The target is SpaK, a surface presentation of antigens protein from Vibrio, and the sequence used here may be just one domain of it. The binder is a nanobody that sits where a helix runs into a short loop, next to a strand. Every structure and every verdict on binding below comes from computation, and none has been checked by experiment.

Target sequence: MYRDPLSFSQNTTQDLAQSVRHALMQLGCSEELLLGFDSYSTIKMEFDDCEDVHISLENDRLWLWSRFNTKVSDLNHFSLSILKLLSKPMLNVETSQPVIGECEDGFEIKALVNPNCVDNVSEFSSVVEDFHSVIKSVLNEAA

Starting nanobody: QVQLQESGGGLVQPGGSLRLSCAASGTDVERNNMGWYRQAPGKERELVASIANLGFRTYAESVEGRFTISRDNVKNTLYLQMNSLKPEDTAMYYCRDRDSDSWGQGTQVTVSS

In silico complex, binder last:
């Protein structure tokens, strides 16, 4: 029996895009929507109770993010509550917390996901659900 | 047995709207991964919209911003609201329960000027 050590190593460390694609299918994304998903792809997840949550792969960086049409400067009454919310640690986020940033039409919340959690459907589901919960909380504070 | 029955198709002019319904039995629309698919003449069946058991929705690029998938968990019914319809949306539309791999018989949508 022949085993090519280089080929075996490449098969066990296949690119992150295939792992993320598989994880998204386990979350309930249709296989057909993920056809052509690659290392520079974005999937939009629309929720009833908050702004859309996007999952973007940028080579070896896996992002969760959402955008709001409210400018950061207009969050005055609830800014402390939002700051406290965003300062809490989130499991499976590389920087431990999501971050807030200005964008052209408002602000965005984003989190750099630890890619090691993608191979565990429970952990990947949890980080998506935790991010969704943060976005929902931010929406409720900004309303 | 999972049974899916589509309705609401028809003939409509470009720019018009239709709402498709998929009445389900033998499955729980709230708890299963559900989807709407379409097949135009001479083309492969393609996904249009899905709703996951976790509650999020995803859409094909071609219908983004025009179509909305939703469900009524009391009536156990899946919906597809189609706005700003175009001739290229002409197809047979199918409801699918992805977890059981069950399909309805389809409802025809025709958009013609």
């Amino acid at each position: 029996m022949y085993r090519d050590p280089l080929s075996f190593s490449q098969n066990t460390t296949q690119d992150l895009a295939q792992s993320v694609r598989h994880a998204l299918m386990q979350l309930g994304c249709s296989e057909e929507l993920l056809l052509g998903f690659d290392s520079y792809s974005t999937i939009k997840m629309e929720f009833d109770d908050c702004e859309d949550v996007h999952i973007s792969l940028e080579n070896d960086r896996l992002w969760l993010w959402s955008r709001f049409n409210t400018k950061v400067s207009d969050l005055n009454h609830f800014s402390l509550s939002i700051l406290k919310l965003l300062s809490k640690p989130m499991l499976n986020v590389e920087t431990s917390q999501p971050v807030i940033g200005e964008c052209e039409d408002g602000f965005e919340i984003k989190a750099l996901v630890n890619p090691n959690c993608v191979d565990n459907v429970s952990e990947f589901s949890s980080v998506v659900e935790d991010f969704h919960s943060v976005i929902k909380s931010v929406l409720n504070e900004a309303a | 047995q999972v049974q899916l029955q589509e309705s609401g198709g028809g003939l409509v002019q470009p720019g018009g709207s239709l709402r498709l319904s998929c009445a389900a039995s033998g499955t729980d629309v709230e708890r299963n991964n559900m989807g709407w698919y379409r097949q135009a003449p001479g083309k492969e069946r393609e996904l249009v919209a899905s709703i996951a058991n976790l509650g999020f929705r995803t859409y094909a690029e071609s219908v983004e911003g025009r179509f909305t998938i939703s469900r009524d968990n009391v009536k156990n019914t899946l919906y597809l609201q189609m706005n700003s319809l175009k001739p290229e949306d002409t197809a047979m539309y199918y409801c699918r329960d992805r977890d059981s791999d069950s399909w309805g018989q389809g409802t025809q949508v025709t958009v013609s000027s």

Residues are numbered sequentially along each chain, without an antibody numbering scheme. Each round makes one or more swaps in the nanobody and compares the result with the parent, meaning the best design up to that point.

Round 1 combines R31D in CDR1 with N53S and T58Q in CDR2. The binder's R31 has no lasting contact with the target, N53 grazes target L27, and T58 only brushes target C29, L33 and K44. What do the three swaps do together?

Prediction: The design is predicted to bind far better, and it becomes the parent. D31 and S53 make no consistent contact, but Q58 lies against target C29 and L33 and hydrogen bonds to the backbone of S30. Elsewhere, binder S50 gains a hydrogen bond to target S30, L54 settles against L27 and F56 against G28, while binder L47 loses its contact with S30. Glutamine's longer reach plausibly helps, though no swap is tested alone and none can take the credit.

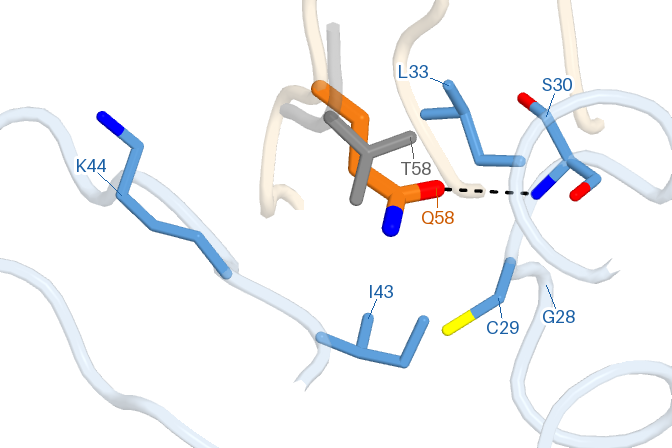
T58Q near target C29, S30 and L33, with the old side chain in gray, the new one in orange and the target's residues in blue. Each close-up shows one of several predicted models, with close polar atoms joined by dashes; the text goes by what most predictions agree on, which may be fewer bonds.

Round 2 makes R98Y in CDR3. The binder's R98 hydrogen bonds to the backbone of target G28 and C29 and rests against S30. How does a tyrosine fare here?

Prediction: Binding is predicted to be worse, so the parent stays. Y98 hydrogen bonds to target S30, but the backbone bonds are gone. Arginine ends in a broad group of hydrogen bond donors that suits backbone carbonyls, and a hydroxyl on a rigid ring probably cannot replace it.

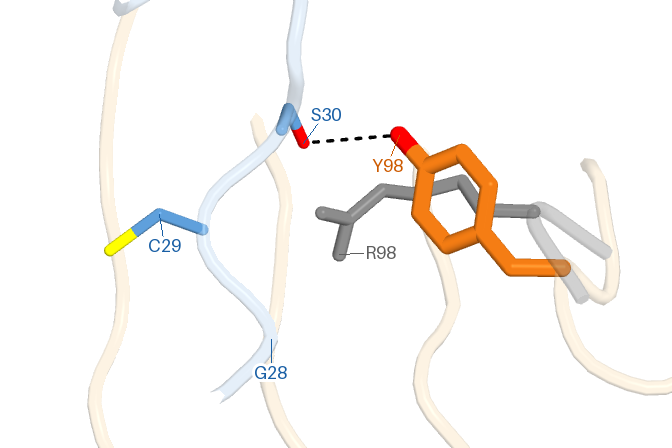
R98Y beside target G28, C29 and S30.

Round 3 tries F56K in CDR2. The ring of binder F56 nestles against target L27, G28, C29, M45 and F47, between the loop and the strand. What follows when lysine takes its place?

Prediction: The variant is predicted to bind far worse and is set aside. It has no reliable placement on the target, so its contacts cannot be read. The patch is largely nonpolar, and a thin, charged side chain likely covers it much less well than a flat ring.

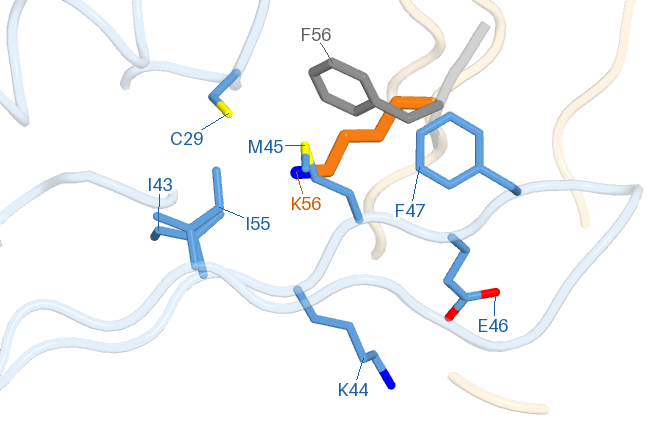
F56K, laid onto the parent's pose, with target C29, M45, E46 and F47.

Round 4 puts F56N at the same position, where the parent's phenylalanine lies against the target patch around L27, M45 and F47. What does a neutral amide do?

Prediction: This one is also predicted to bind far worse, with no dependable binding pose, and the parent is kept. Asparagine carries no charge, so lysine's charge is unlikely to be the whole explanation. The loss the two variants share is the ring's broad nonpolar surface.

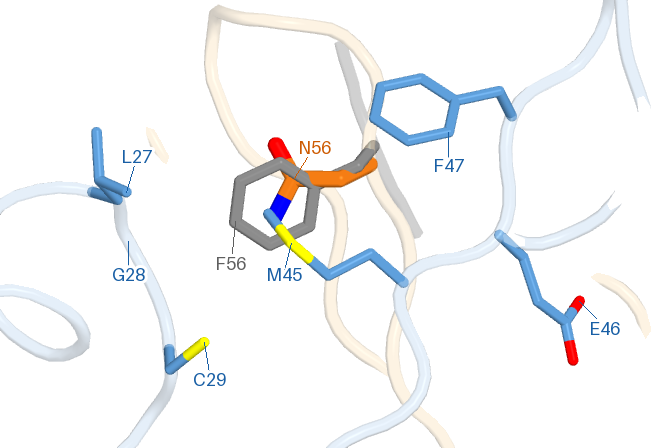
F56N among target L27, G28, C29, M45 and F47.

Round 5 makes R98L, replacing the binder arginine that bonds to the backbone of target G28 and C29 and touches S30. How does leucine compare?

Prediction: Far worse binding is predicted, and the swap is dropped. L98 keeps no regular contact with the target, and binder S50 and Q58 both lose their hydrogen bonds to target S30. Leucine's side chain cannot donate a hydrogen bond, and its arrival seems to loosen the wider grip on the loop.

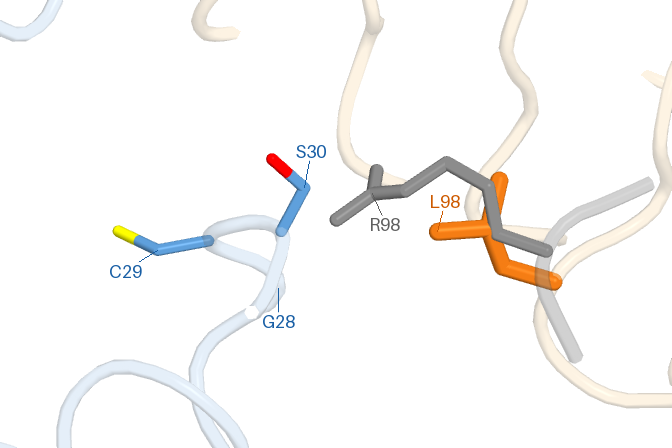
R98L with target G28, C29 and S30.

Round 6 tests R98G, which removes the side chain that reaches target G28, C29 and S30. What is the effect of leaving that space empty?

Prediction: The design is predicted to bind worse, so R98 remains. G98 does not hold on to the target, and the missing backbone bonds probably account for the decline. It is smaller than with leucine, perhaps because the neighbouring hydrogen bonds to target S30 survive.

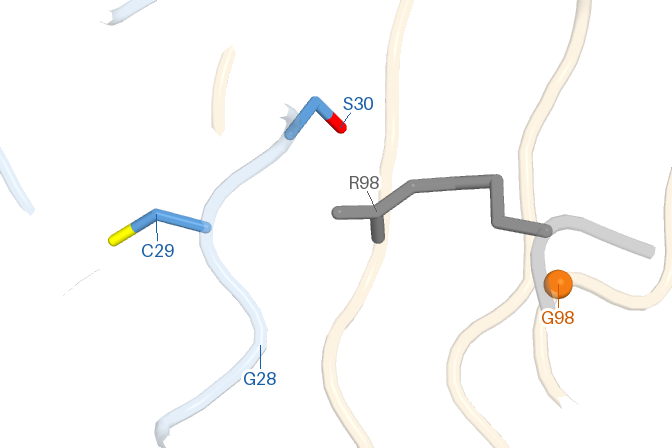
R98G next to target G28, C29 and S30.

Round 7 makes S50A in CDR2. The hydroxyl of binder S50 hydrogen bonds to target S30. What happens without it?

Prediction: Binding is predicted to be about the same, and the parent is retained. A50 only skims target S30, and binder R98 no longer rests against that residue. The serine's bond apparently adds little, possibly because hydroxyls can bond to water about as well as to each other.

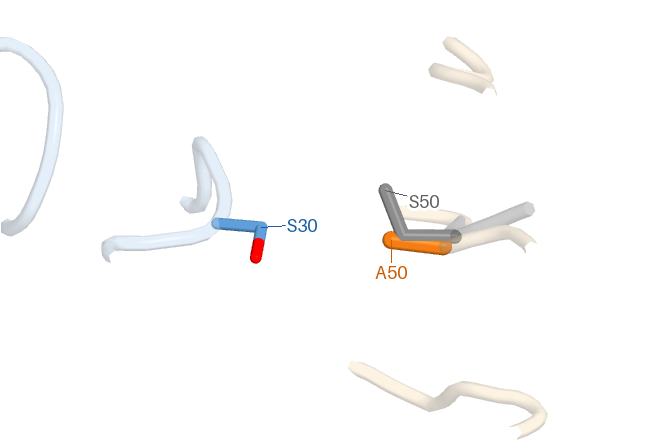
S50A opposite target S30.

Round 8 introduces A52V in CDR2. The methyl group of binder A52 sits against target G28. How does a larger nonpolar side chain do?

Prediction: It is predicted to bind far worse and is not kept. The model cannot place this variant with confidence. Glycine has no side chain, so A52 meets the target's backbone directly, and valine's branches probably crowd that close approach.

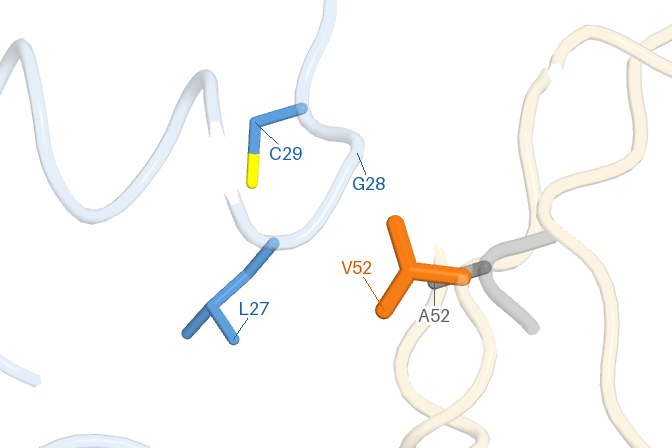
A52V facing target L27, G28 and C29.

Round 9 changes a stretch of CDR2 with G55L, F56R and R57G. Binder G55 lightly touches target E46, and F56 covers the nonpolar patch. R57 forms a backbone-to-backbone hydrogen bond with target E46 and a salt bridge with D48. What comes of this combination?

Prediction: The trio is predicted to bind far worse, with no trustworthy pose, and the parent stands. Losing F56 could be enough, judging by the earlier rounds. However, the salt-bridging side chain also goes, and moving a glycine may reshape the loop, so the blame cannot be divided.

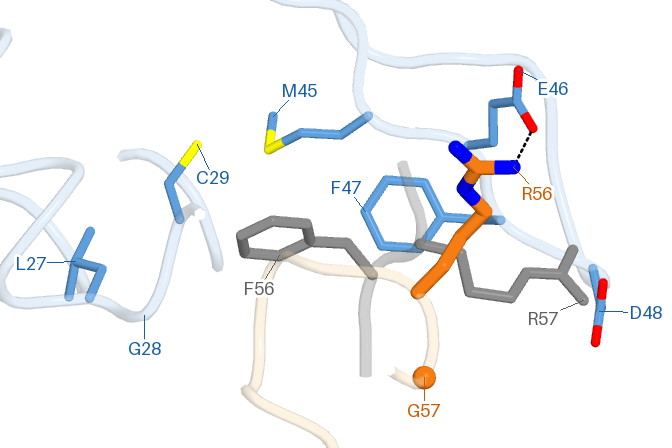
F56R and R57G near target L27, M45, E46, F47 and D48.

Round 10 makes R98K, exchanging one positive residue for another where the binder meets the backbone of target G28 and C29 and the neighbouring S30. How does lysine do?

Prediction: Worse binding is predicted, and the arginine is kept. Like tyrosine, K98 hydrogen bonds to target S30 and misses the backbone of G28 and C29. Positive charge alone seems insufficient, which points to the reach and shape of arginine's guanidinium group.

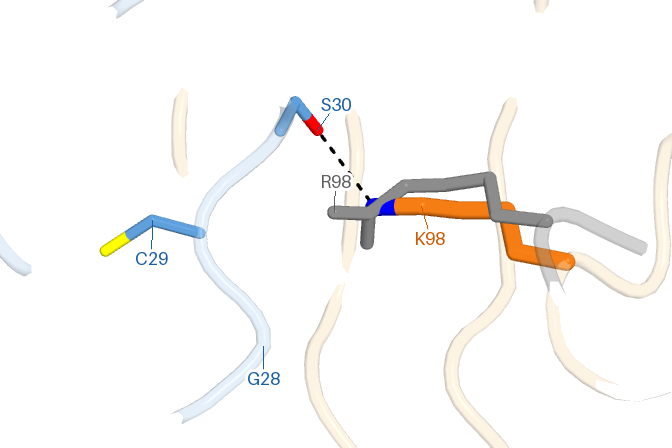
R98K alongside target G28, C29 and S30.

Round 11 brings together F56H in CDR2 with R96K and R98F in CDR3. In the parent, F56 lies on the target's nonpolar patch, R96 forms a salt bridge with target E32, and R98 bonds to the backbone of G28 and C29. How does the design respond?

Prediction: It is predicted to bind far worse and is discarded. Its position on the target is too uncertain to give contacts. Histidine is smaller and more polar than phenylalanine, and F98 has no side-chain donors, so either could contribute. The effect of R96K by itself remains unknown.

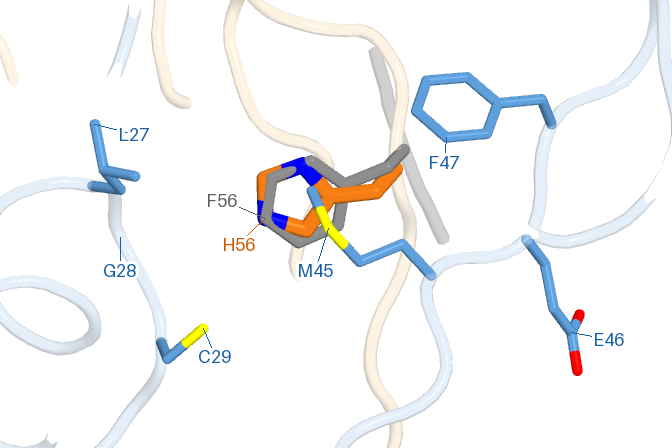
F56H with target L27, C29, M45 and F47.

Round 12 makes R57K in CDR2. Binder R57 pairs its backbone with that of target E46 and its charge with D48. What does lysine change here?

Prediction: The variant is predicted to bind better, and it becomes the parent. K57 keeps both the backbone bond and the salt bridge, while binder R98 stops leaning on target S30. These contacts do not explain the gain. They do suggest that lysine can stand in for arginine where the side chain's role is to meet an acid.

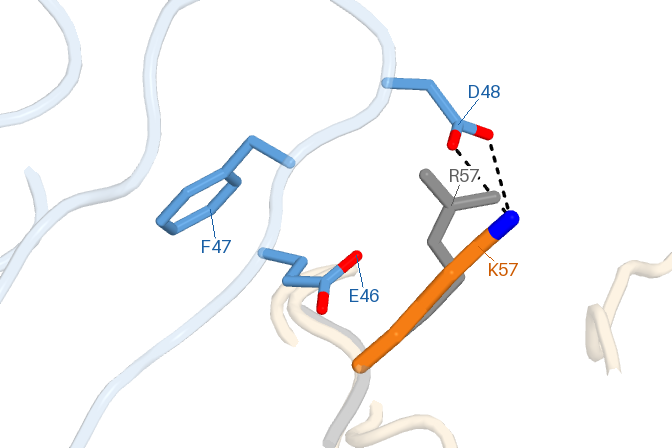
R57K beside target E46, F47 and D48.

Round 13 tries R98Q. In the current parent, binder R98 hydrogen bonds to the backbone of target G28. What does a neutral hydrogen bond donor offer?

Prediction: The design is predicted to bind worse, leaving the parent unchanged. Q98 bonds to target S30 instead, as tyrosine and lysine do. That bond appears to be a poor trade for arginine's hold on the loop backbone.

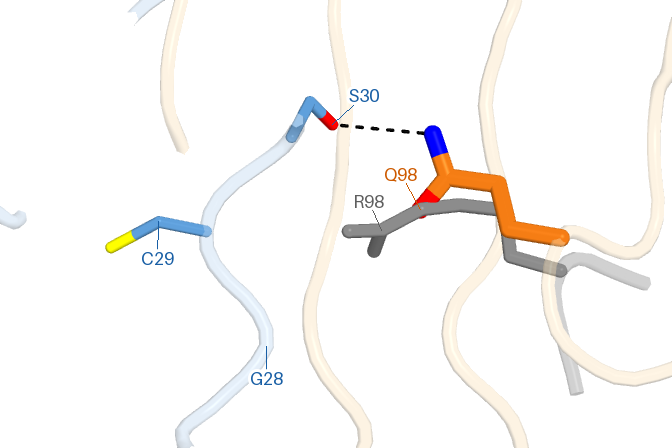
R98Q near target G28, C29 and S30.

Round 14 makes F56L, placing an aliphatic side chain where the binder's ring meets target L27, G28, C29, M45 and F47. How does leucine fare on this patch?

Prediction: Binding is predicted to be far worse, no convincing pose emerges, and F56 stays. Since leucine is hydrophobic too, nonpolar character is probably not enough. The patch seems to need the size and flat shape of the ring.

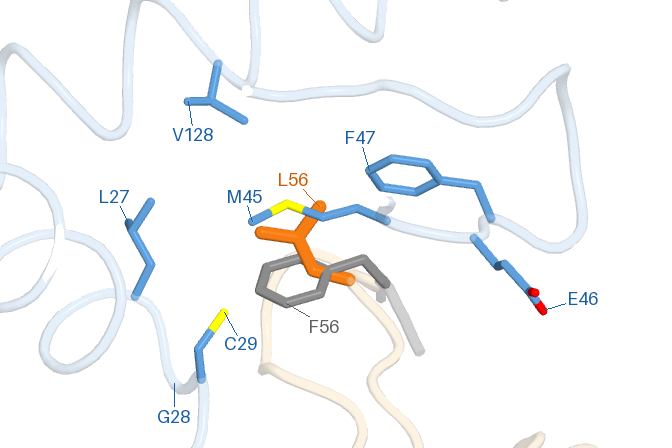
F56L among target L27, C29, M45, F47 and V128.

Round 15 introduces L54Y in CDR2. Binder L54 touches target L27 and also E129, in a helix near the end of the target chain. What does tyrosine do in its place?

Prediction: This design is predicted to bind better and takes over as the parent. Y54 gives up the L27 contact, lies against target F47, E129 and H132, and hydrogen bonds to H132. Tyrosine likely suits this mixed surface because it offers a ring to the aromatic residues and a hydroxyl to a polar partner.

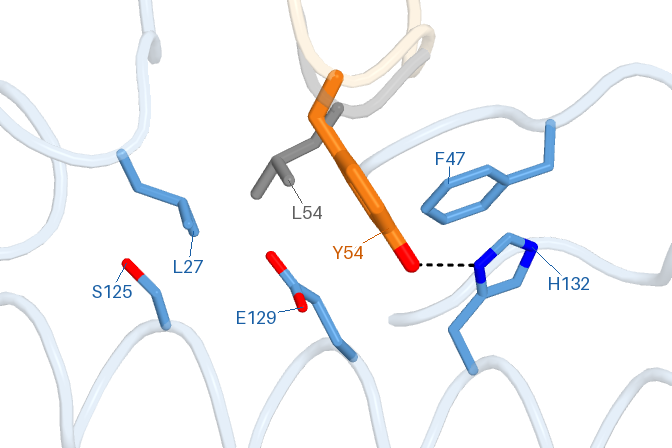
L54Y with target L27, F47, E129 and H132.

Round 16 combines N33S in CDR1 with Y54H and F56I in CDR2. Binder N33 just grazes target G28, Y54 meets target F47, E129 and H132, and F56 covers the nonpolar patch. What is the joint effect?

Prediction: Far worse binding is predicted, without a credible pose, and the parent holds. Isoleucine lacks the ring, as leucine does, and that may be sufficient. Histidine's shorter reach at position 54 could add to the loss, but the three swaps cannot be separated.

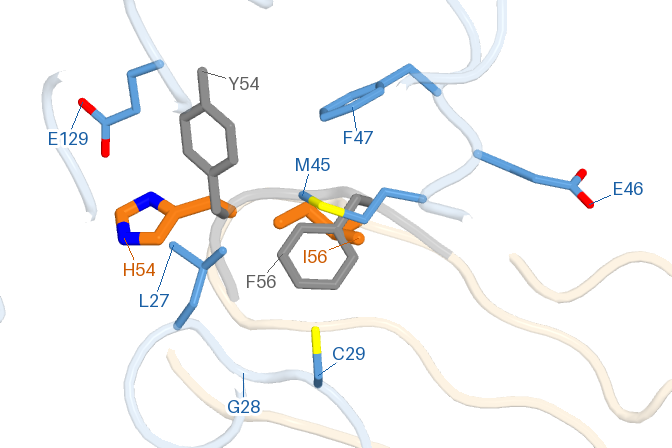
F56I and Y54H, laid onto the parent's pose, with target L27, M45, F47 and E129.

The best design overall is the one from round 15, carrying R31D, N53S, L54Y, R57K and T58Q. It is predicted to bind far better than the starting nanobody, and its interface is modelled with confidence.

Final nanobody: QVQLQESGGGLVQPGGSLRLSCAASGTDVEDNNMGWYRQAPGKERELVASIASYGFKQYAESVEGRFTISRDNVKNTLYLQMNSLKPEDTAMYYCRDRDSDSWGQGTQVTVSS

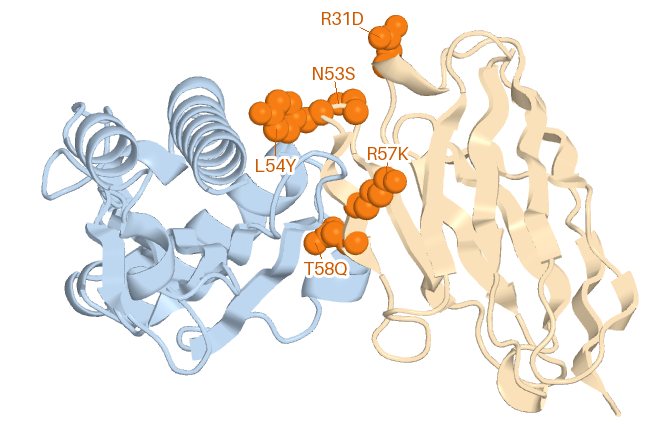
The whole final complex, with the target in pale blue, the binder in pale orange and the side chains that differ from the start as orange spheres.

The predictions favor a binder that grips the target's G28 to S30 loop and the neighbouring strand, chiefly through CDR2. At its centre they favor phenylalanine at binder position 56, lying on target L27, G28, C29, M45 and F47. Position 52 does best staying small against target G28. Position 98 prefers arginine, which reaches the loop backbone as none of the tested replacements is seen to do.

Around that core, the predictions favor tyrosine at binder position 54, toward target F47, E129 and H132, and lysine at 57, pairing with target D48. Glutamine at 58 fits against target C29, S30 and L33, though its benefit is never isolated, and position 50 accepts serine or alanine. Binder R96 and E64 form salt bridges with target E32 and K44 respectively, and framework Y37 and L47 also meet E32, but none of these is tested alone. The changes to avoid, by these predictions, are polar, charged or aliphatic replacements for F56, added bulk at 52, and giving up R98, especially for leucine.